# Side-chain replacements in a minibinder against a putative transcriptional regulator

The target is a putative transcriptional regulator, or possibly one domain of it.

Target sequence: MRPLRIFISSVQQEFKEDRLEICHWLKNDPLMRRFFDPFLFEELPAHDRRADQVYLEQVRACDIYIGLFGYDYGFENAKGVSPTEEEYNLASEEHKTRLIFIKGNEESKRHPKMKNLITRVGTELIRRRYQSISELISSVYAALIHDLEERKLIRNSPFDAAPCRGATLFRFR

Starting binder: SDSIFTPEEEQQILRNRLKVFHMMKRALTNSNYSPEDKREHLRLLARFMRFFRRFAAEVGADFDPVEREYRRFLRRMRRQ

A model of the two together, with the target as the first chain:
Amino acid sequence: MRPLRIFISSVQQEFKEDRLEICHWLKNDPLMRRFFDPFLFEELPAHDRRADQVYLEQVRACDIYIGLFGYDYGFENAKGVSPTEEEYNLASEEHKTRLIFIKGNEESKRHPKMKNLITRVGTELIRRRYQSISELISSVYAALIHDLEERKLIRNSPFDAAPCRGATLFRFR
Amino acid sequence: SDSIFTPEEEQQILRNRLKVFHMMKRALTNSNYSPEDKREHLRLLARFMRFFRRFAAEVGADFDPVEREYRRFLRRMRRQ
């Protein structure tokens, strides 16, 4: 089975450390590295048009979209839309599994367009707030385990696999 | 064994899940979450603990100390 592709959508400079830390955990946890393949993003200049097209292609190819929304909105195109919002819109249009994590709680510091995006996303799905990288990692890790269970890719018990495949995994709700 | 993980991988998973449990507790204790966000994070923690408990049983790890700590934590959170 090929791993599920993860695309992490974020304002690059604001979330550099957050993305690296998520990828580190995904690549070093035996469960996560077996089931997930994060798109590895190197720092690219924000004005590189070719990079924007590569990112949209990766959003279209992903199985799971992770959105990191913070204080900055990012560089706006001619229509006033940032790469992060374009990526979210594409993930929404493509009906991707979307996991959204909102950095911080100082709303007065949040760019107005990012506030609007967060509000719109909140009408579509449940979001998770975080304030530290540690909170982010724990929330991402827990959300991905839940996603594996919903996809029926992990079991509740090895003994359950022998007599009744997957039943315990799906009854704990 | 019919595990898809080596014993070394199983231990690493247990260590990582314990770290995640402590991270989630710290987040709930030290954050100024709204009541709704706090409830959502408590639900996430409960779901995570079910997976952690099941995996510990799967690999034969003693989950009792973690279970006691989790129950103690929930009692503390209800008093707030």

All structures here were computed rather than measured, so every effect on binding is a prediction.

## Round 1: Phe5→Tyr

Phe5, in the binder's opening loop, lay against the target's Pro30, Leu31 and Arg34. With tyrosine there, the predicted grip loosened, and Phe5 stayed. The new ring kept only Pro30, suggesting that the hydroxyl fitted poorly on this largely nonpolar patch.

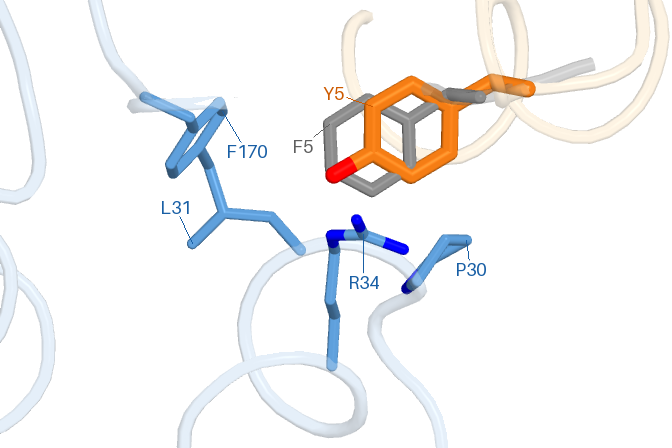
Phe5→Tyr near Pro30, Leu31 and Arg34, with the old side chain gray, the new one orange and target residues blue. Throughout, dashed lines are the polar contacts of just the one model drawn; a bond that most other predictions lack is treated as absent in the text.

## Round 2: Phe48→Leu

Phe48, on binder helix 2, rested against the target's Tyr141, Ala142 and Ile145. The leucine variant brought no predicted gain or loss and was set aside. Leucine only grazed Tyr141, but the binder shifted, and new contacts, including a salt bridge from its Arg17 to target Asp29, may have compensated.

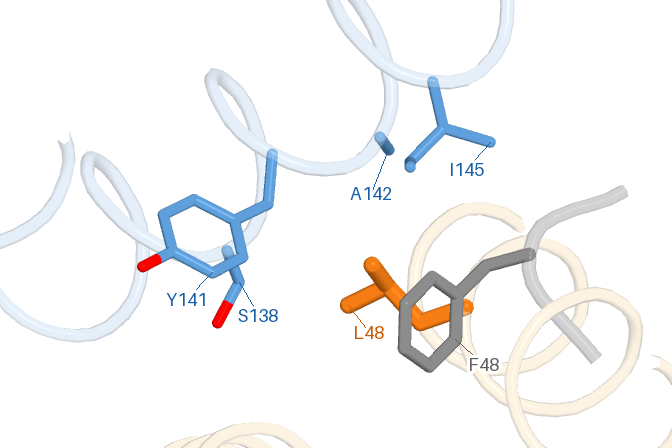
Phe48→Leu with the target's Tyr141, Ala142 and Ile145.

## Round 3: Asn16→Asp

Asn16, on binder helix 1, touched the target's Trp25 and hydrogen-bonded to its Asp29. In predicted binding, aspartate was a large step backward from the best design so far and was rejected. The complex could not be modeled reliably. Plausibly, the replacement removed a hydrogen-bond donor and set one negative charge against another.

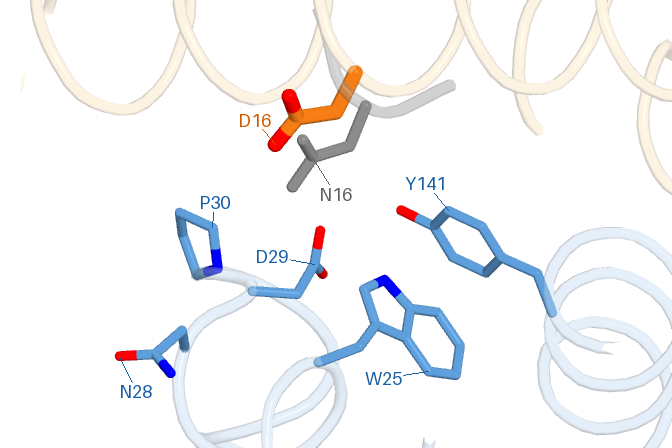
Asn16→Asp with the target's Trp25 and Asp29.

## Round 4: Asn16→Gln

The same binder asparagine, beside target Trp25 and Asp29, was next lengthened to glutamine. The predicted grip loosened, though less than with aspartate, and Asn16 remained. Placement was again uncertain. Glutamine keeps the amide, so the two results together suggest that the site needed both a donor and asparagine's shorter reach.

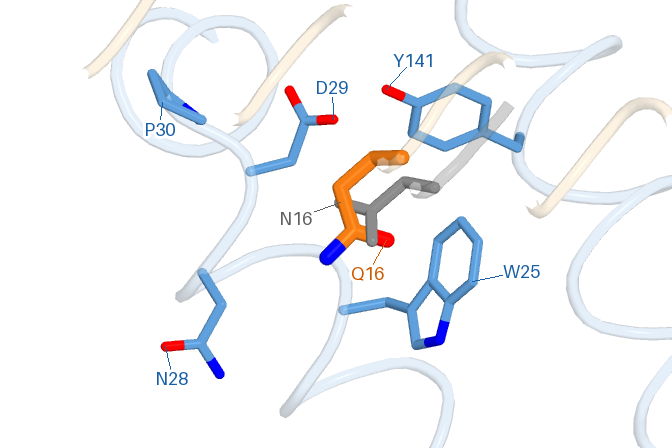
Asn16→Gln with the target's Trp25 and Asp29.

## Round 5: Val20→Lys

Val20, on binder helix 1, nestled among the target's Trp25, Ser138 and Tyr141. The lysine variant was dropped, with far weaker predicted binding. No trustworthy arrangement emerged, probably because a long, charged side chain could not be buried where compact valine had been.

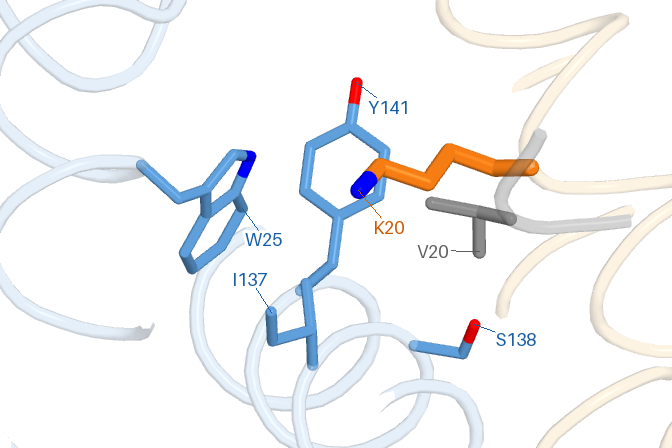
Val20→Lys with the target's Trp25, Ser138 and Tyr141.

## Round 6: Glu9→Asp

Glu9, on binder helix 1, touched target Pro30 and formed a salt bridge with target Arg33. In predicted binding, aspartate was neither a gain nor a loss, so Glu9 stayed. The shorter acid preserved both interactions, which likely explains the tolerance.

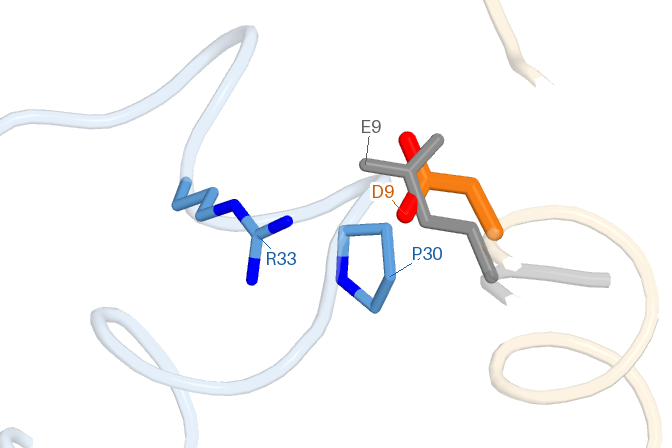
Glu9→Asp with the target's Pro30 and Arg33.

## Round 7: Ile4→Glu

Ile4, in the binder's opening loop, leaned on the target's Arg34. With glutamate, the modeled grip neither tightened nor loosened, and the replacement was not kept. Despite its opposite charge, glutamate merely brushed Arg34 and formed no salt bridge. This position appeared to contribute little.

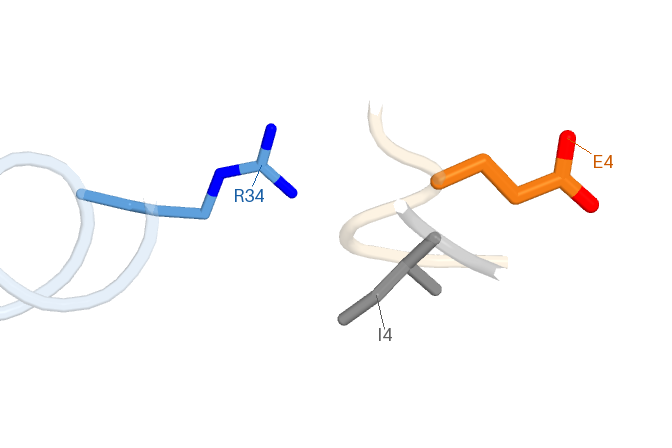
Ile4→Glu with the target's Arg34.

## Round 8: Phe51→Tyr

Phe51, on binder helix 2, lay across the target's Ile145, His146 and Glu149. The tyrosine variant was a keeper, predicted to bind better, and became the best design so far. It retained that packing and added a hydrogen bond to His146, the likely benefit. Elsewhere, binder Ile4, Gln11 and Leu14 picked up contacts with target Phe35, Phe170 and Phe172, respectively, which may also have helped.

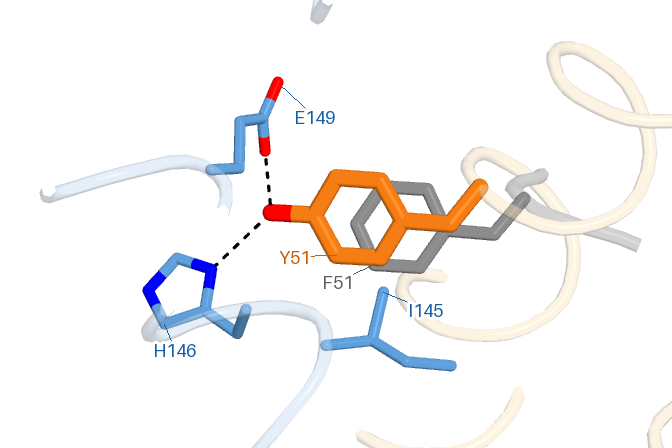
Phe51→Tyr with the target's Ile145, His146 and Glu149.

## Round 9: Ser31→Gln

Ser31, in the loop between binder helices 1 and 2, scarcely reached the target's Glu135. In predicted binding, glutamine improved on the best design so far and was carried forward alongside Tyr51. It lay against target Gln131 and Glu135 and hydrogen-bonded to both. The longer reach apparently outweighed the hydrogen bonds that binder Asn32 lost to target Asn105 and Gln131.

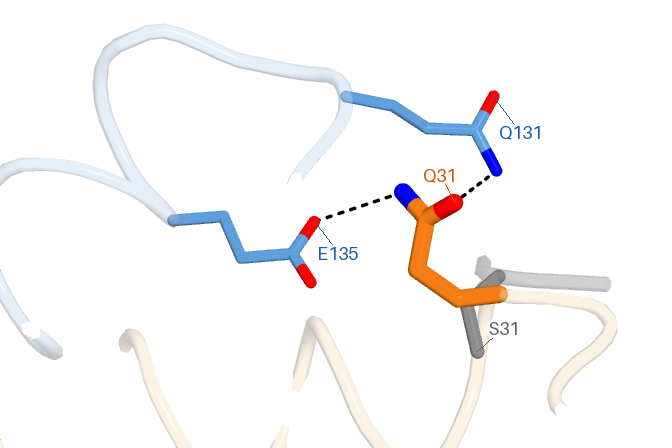
Ser31→Gln with the target's Gln131 and Glu135.

## Round 10: Tyr51→Ile

The binder's Tyr51 covered target Ile145, His146 and Glu149 and hydrogen-bonded to the histidine. With isoleucine, the predicted grip loosened sharply, so tyrosine stayed. Isoleucine still met Ile145 and Glu149 but lost His146 entirely, and the salt bridge from binder Arg54 to target Glu149 disappeared. Across the residues tried here, a ring seemed necessary to reach the histidine, with the hydroxyl adding a further benefit.

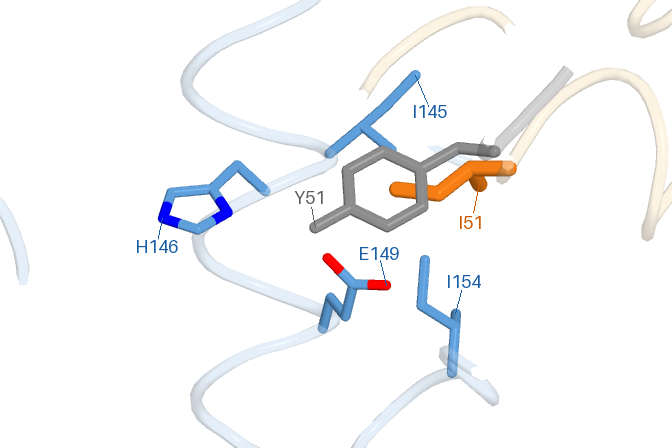
Tyr51→Ile with the target's Ile145, His146 and Glu149.

## Round 11: Val59→Lys

Val59, on binder helix 2, made only glancing contact with the target's Arg165. The lysine variant was dropped, as it was predicted to bind far worse. Lysine found no lasting partner, and binder Arg54 again lost its salt bridge to target Glu149. Repulsion from Arg165 may have unsettled this end of the helix, though the contacts did not fully explain so large a loss.

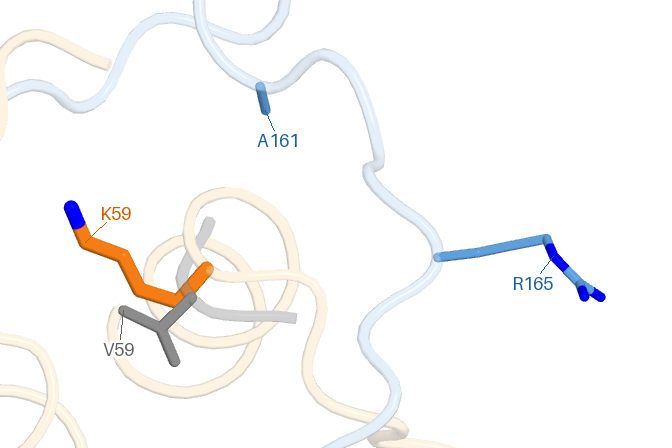
Val59→Lys with the target's Ala161 and Arg165.

## Round 12: His41→Lys

His41, on binder helix 2, hydrogen-bonded to the backbone of Arg129 in a target strand. In predicted binding, lysine was an improvement and joined Tyr51 and Gln31 in the best design so far. It kept the backbone bond. Binder Tyr33 now settled against target Gln131 and Glu135 and hydrogen-bonded to the Gln131 backbone, while binder Gln31 lost its packing against Gln131. The benefit may therefore have been indirect, arising from a better-seated loop.

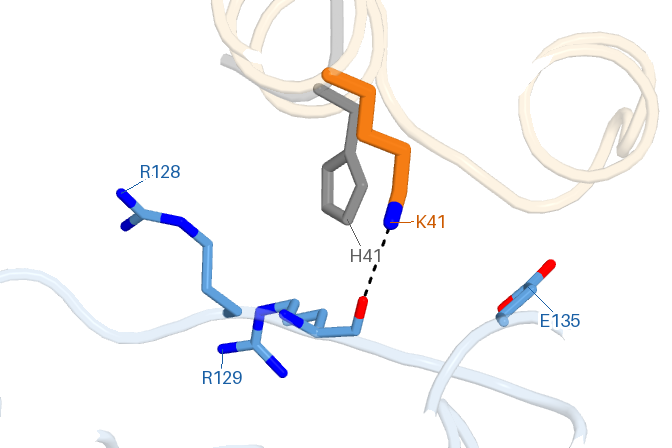
His41→Lys with the target's Arg128, Arg129 and Glu135.

## Round 13: Tyr33→Trp

Tyr33, in that binder loop, touched target Gln131 and Glu135, hydrogen-bonding to the former's backbone and to the latter. With tryptophan, the predicted grip was essentially unchanged, and tyrosine was retained. The larger ring extended to target Arg129 and Tyr130 but gave up the hydrogen bonds, apparently an even trade.

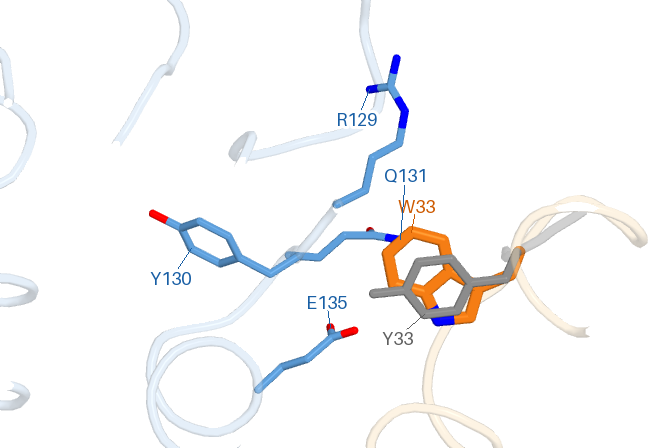
Tyr33→Trp with the target's Arg129, Tyr130, Gln131 and Glu135.

## Round 14: Val66→Ile

Val66, on binder helix 3, had no consistent contact with the target. The isoleucine variant offered no predicted gain or loss and was not adopted. It made no lasting contact either, so the extra carbon probably had nothing to engage.

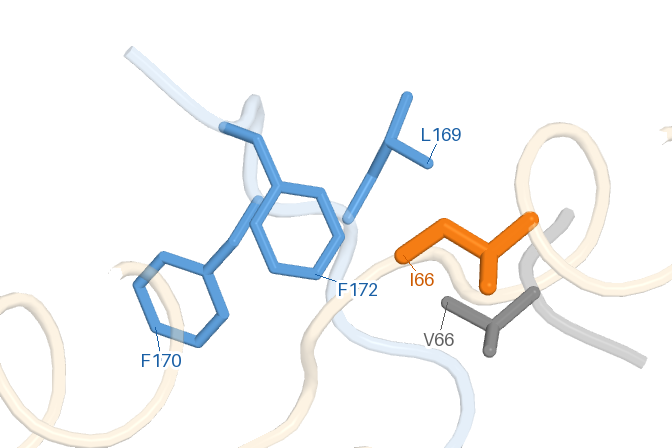
Val66→Ile with the target's Leu169, Phe170 and Phe172.

## Round 15: Pro65→Ile

Pro65, also on binder helix 3, lacked a regular partner on the target. In modeled binding, isoleucine was level with the best design so far, and proline stayed. Isoleucine likewise found no partner. Binder Phe52 and Val66 gained contacts with target Phe170, without evident benefit.

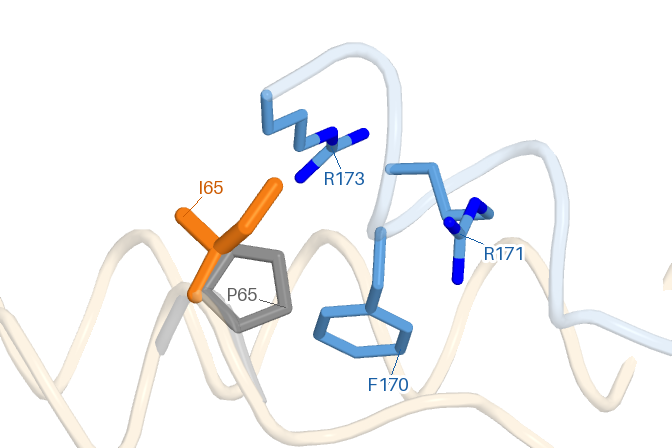
Pro65→Ile with the target's Phe170, Arg171 and Arg173.

## Round 16: Met23→Val

Met23, on binder helix 1, rested against the target's Trp25 and Ser138. With valine, the predicted grip neither tightened nor loosened, and methionine was kept. Valine touched target Ser134, Glu135 and Ser138, but Trp25 lost contact with this position and with binder Lys19 and Val20. New contacts from binder Asn32, Tyr33 and Asp37 may have offset those losses.

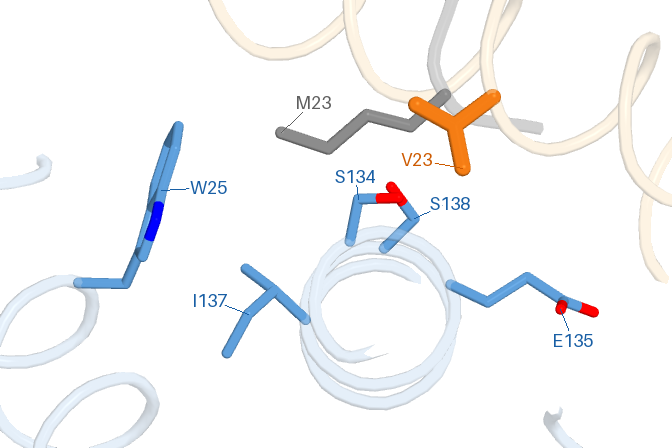
Met23→Val with the target's Trp25, Ser134, Glu135 and Ser138.

## The final design: Ser31→Gln/His41→Lys/Phe51→Tyr

The best design overall was predicted to bind far better than the starting binder, and its interface was modeled with confidence.

Final binder: SDSIFTPEEEQQILRNRLKVFHMMKRALTNQNYSPEDKREKLRLLARFMRYFRRFAAEVGADFDPVEREYRRFLRRMRRQ

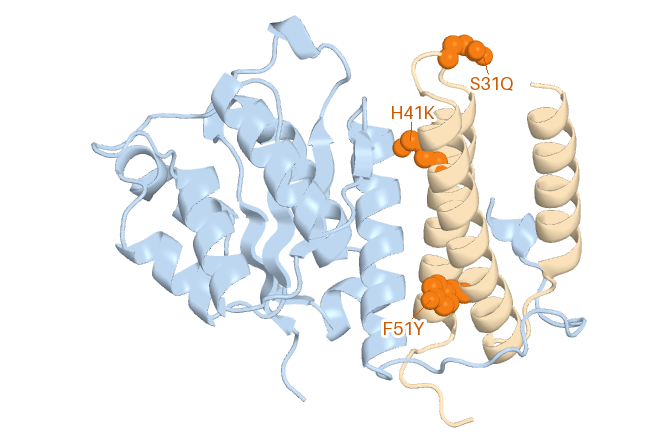
The final complex, with the target pale blue, the binder pale orange and side chains that differ from the start as orange spheres.

## What the predictions favor against this target

Around the target's Trp25 to Arg34, the predictions favored phenylalanine at binder position 5, asparagine at 16 for the bond to Asp29, and compact, nonpolar valine at 20. Along the target's Ile145, His146 and Glu149, they favored tyrosine at binder position 51, combining ring packing with a hydrogen bond. Both variants that lost the neighboring salt bridge from binder Arg54 to target Glu149 fared far worse, so it appeared worth preserving.

Near the target's Arg129, Gln131 and Glu135, the predictions favored lysine at binder position 41 and glutamine at 31, with either tyrosine or tryptophan at 33. Gln31 was no longer among the main contacts in the final model, where binder Asn30 and Tyr33 engaged Gln131, so this loop is best considered as a unit.

Binder positions 4, 9, 23, 48, 65 and 66 tolerated the replacements tried, without gain. The predictions argued against a hydroxyl on the ring at 5, an acid or longer amide at 16, isoleucine at 51, and lysine at 20 or 59.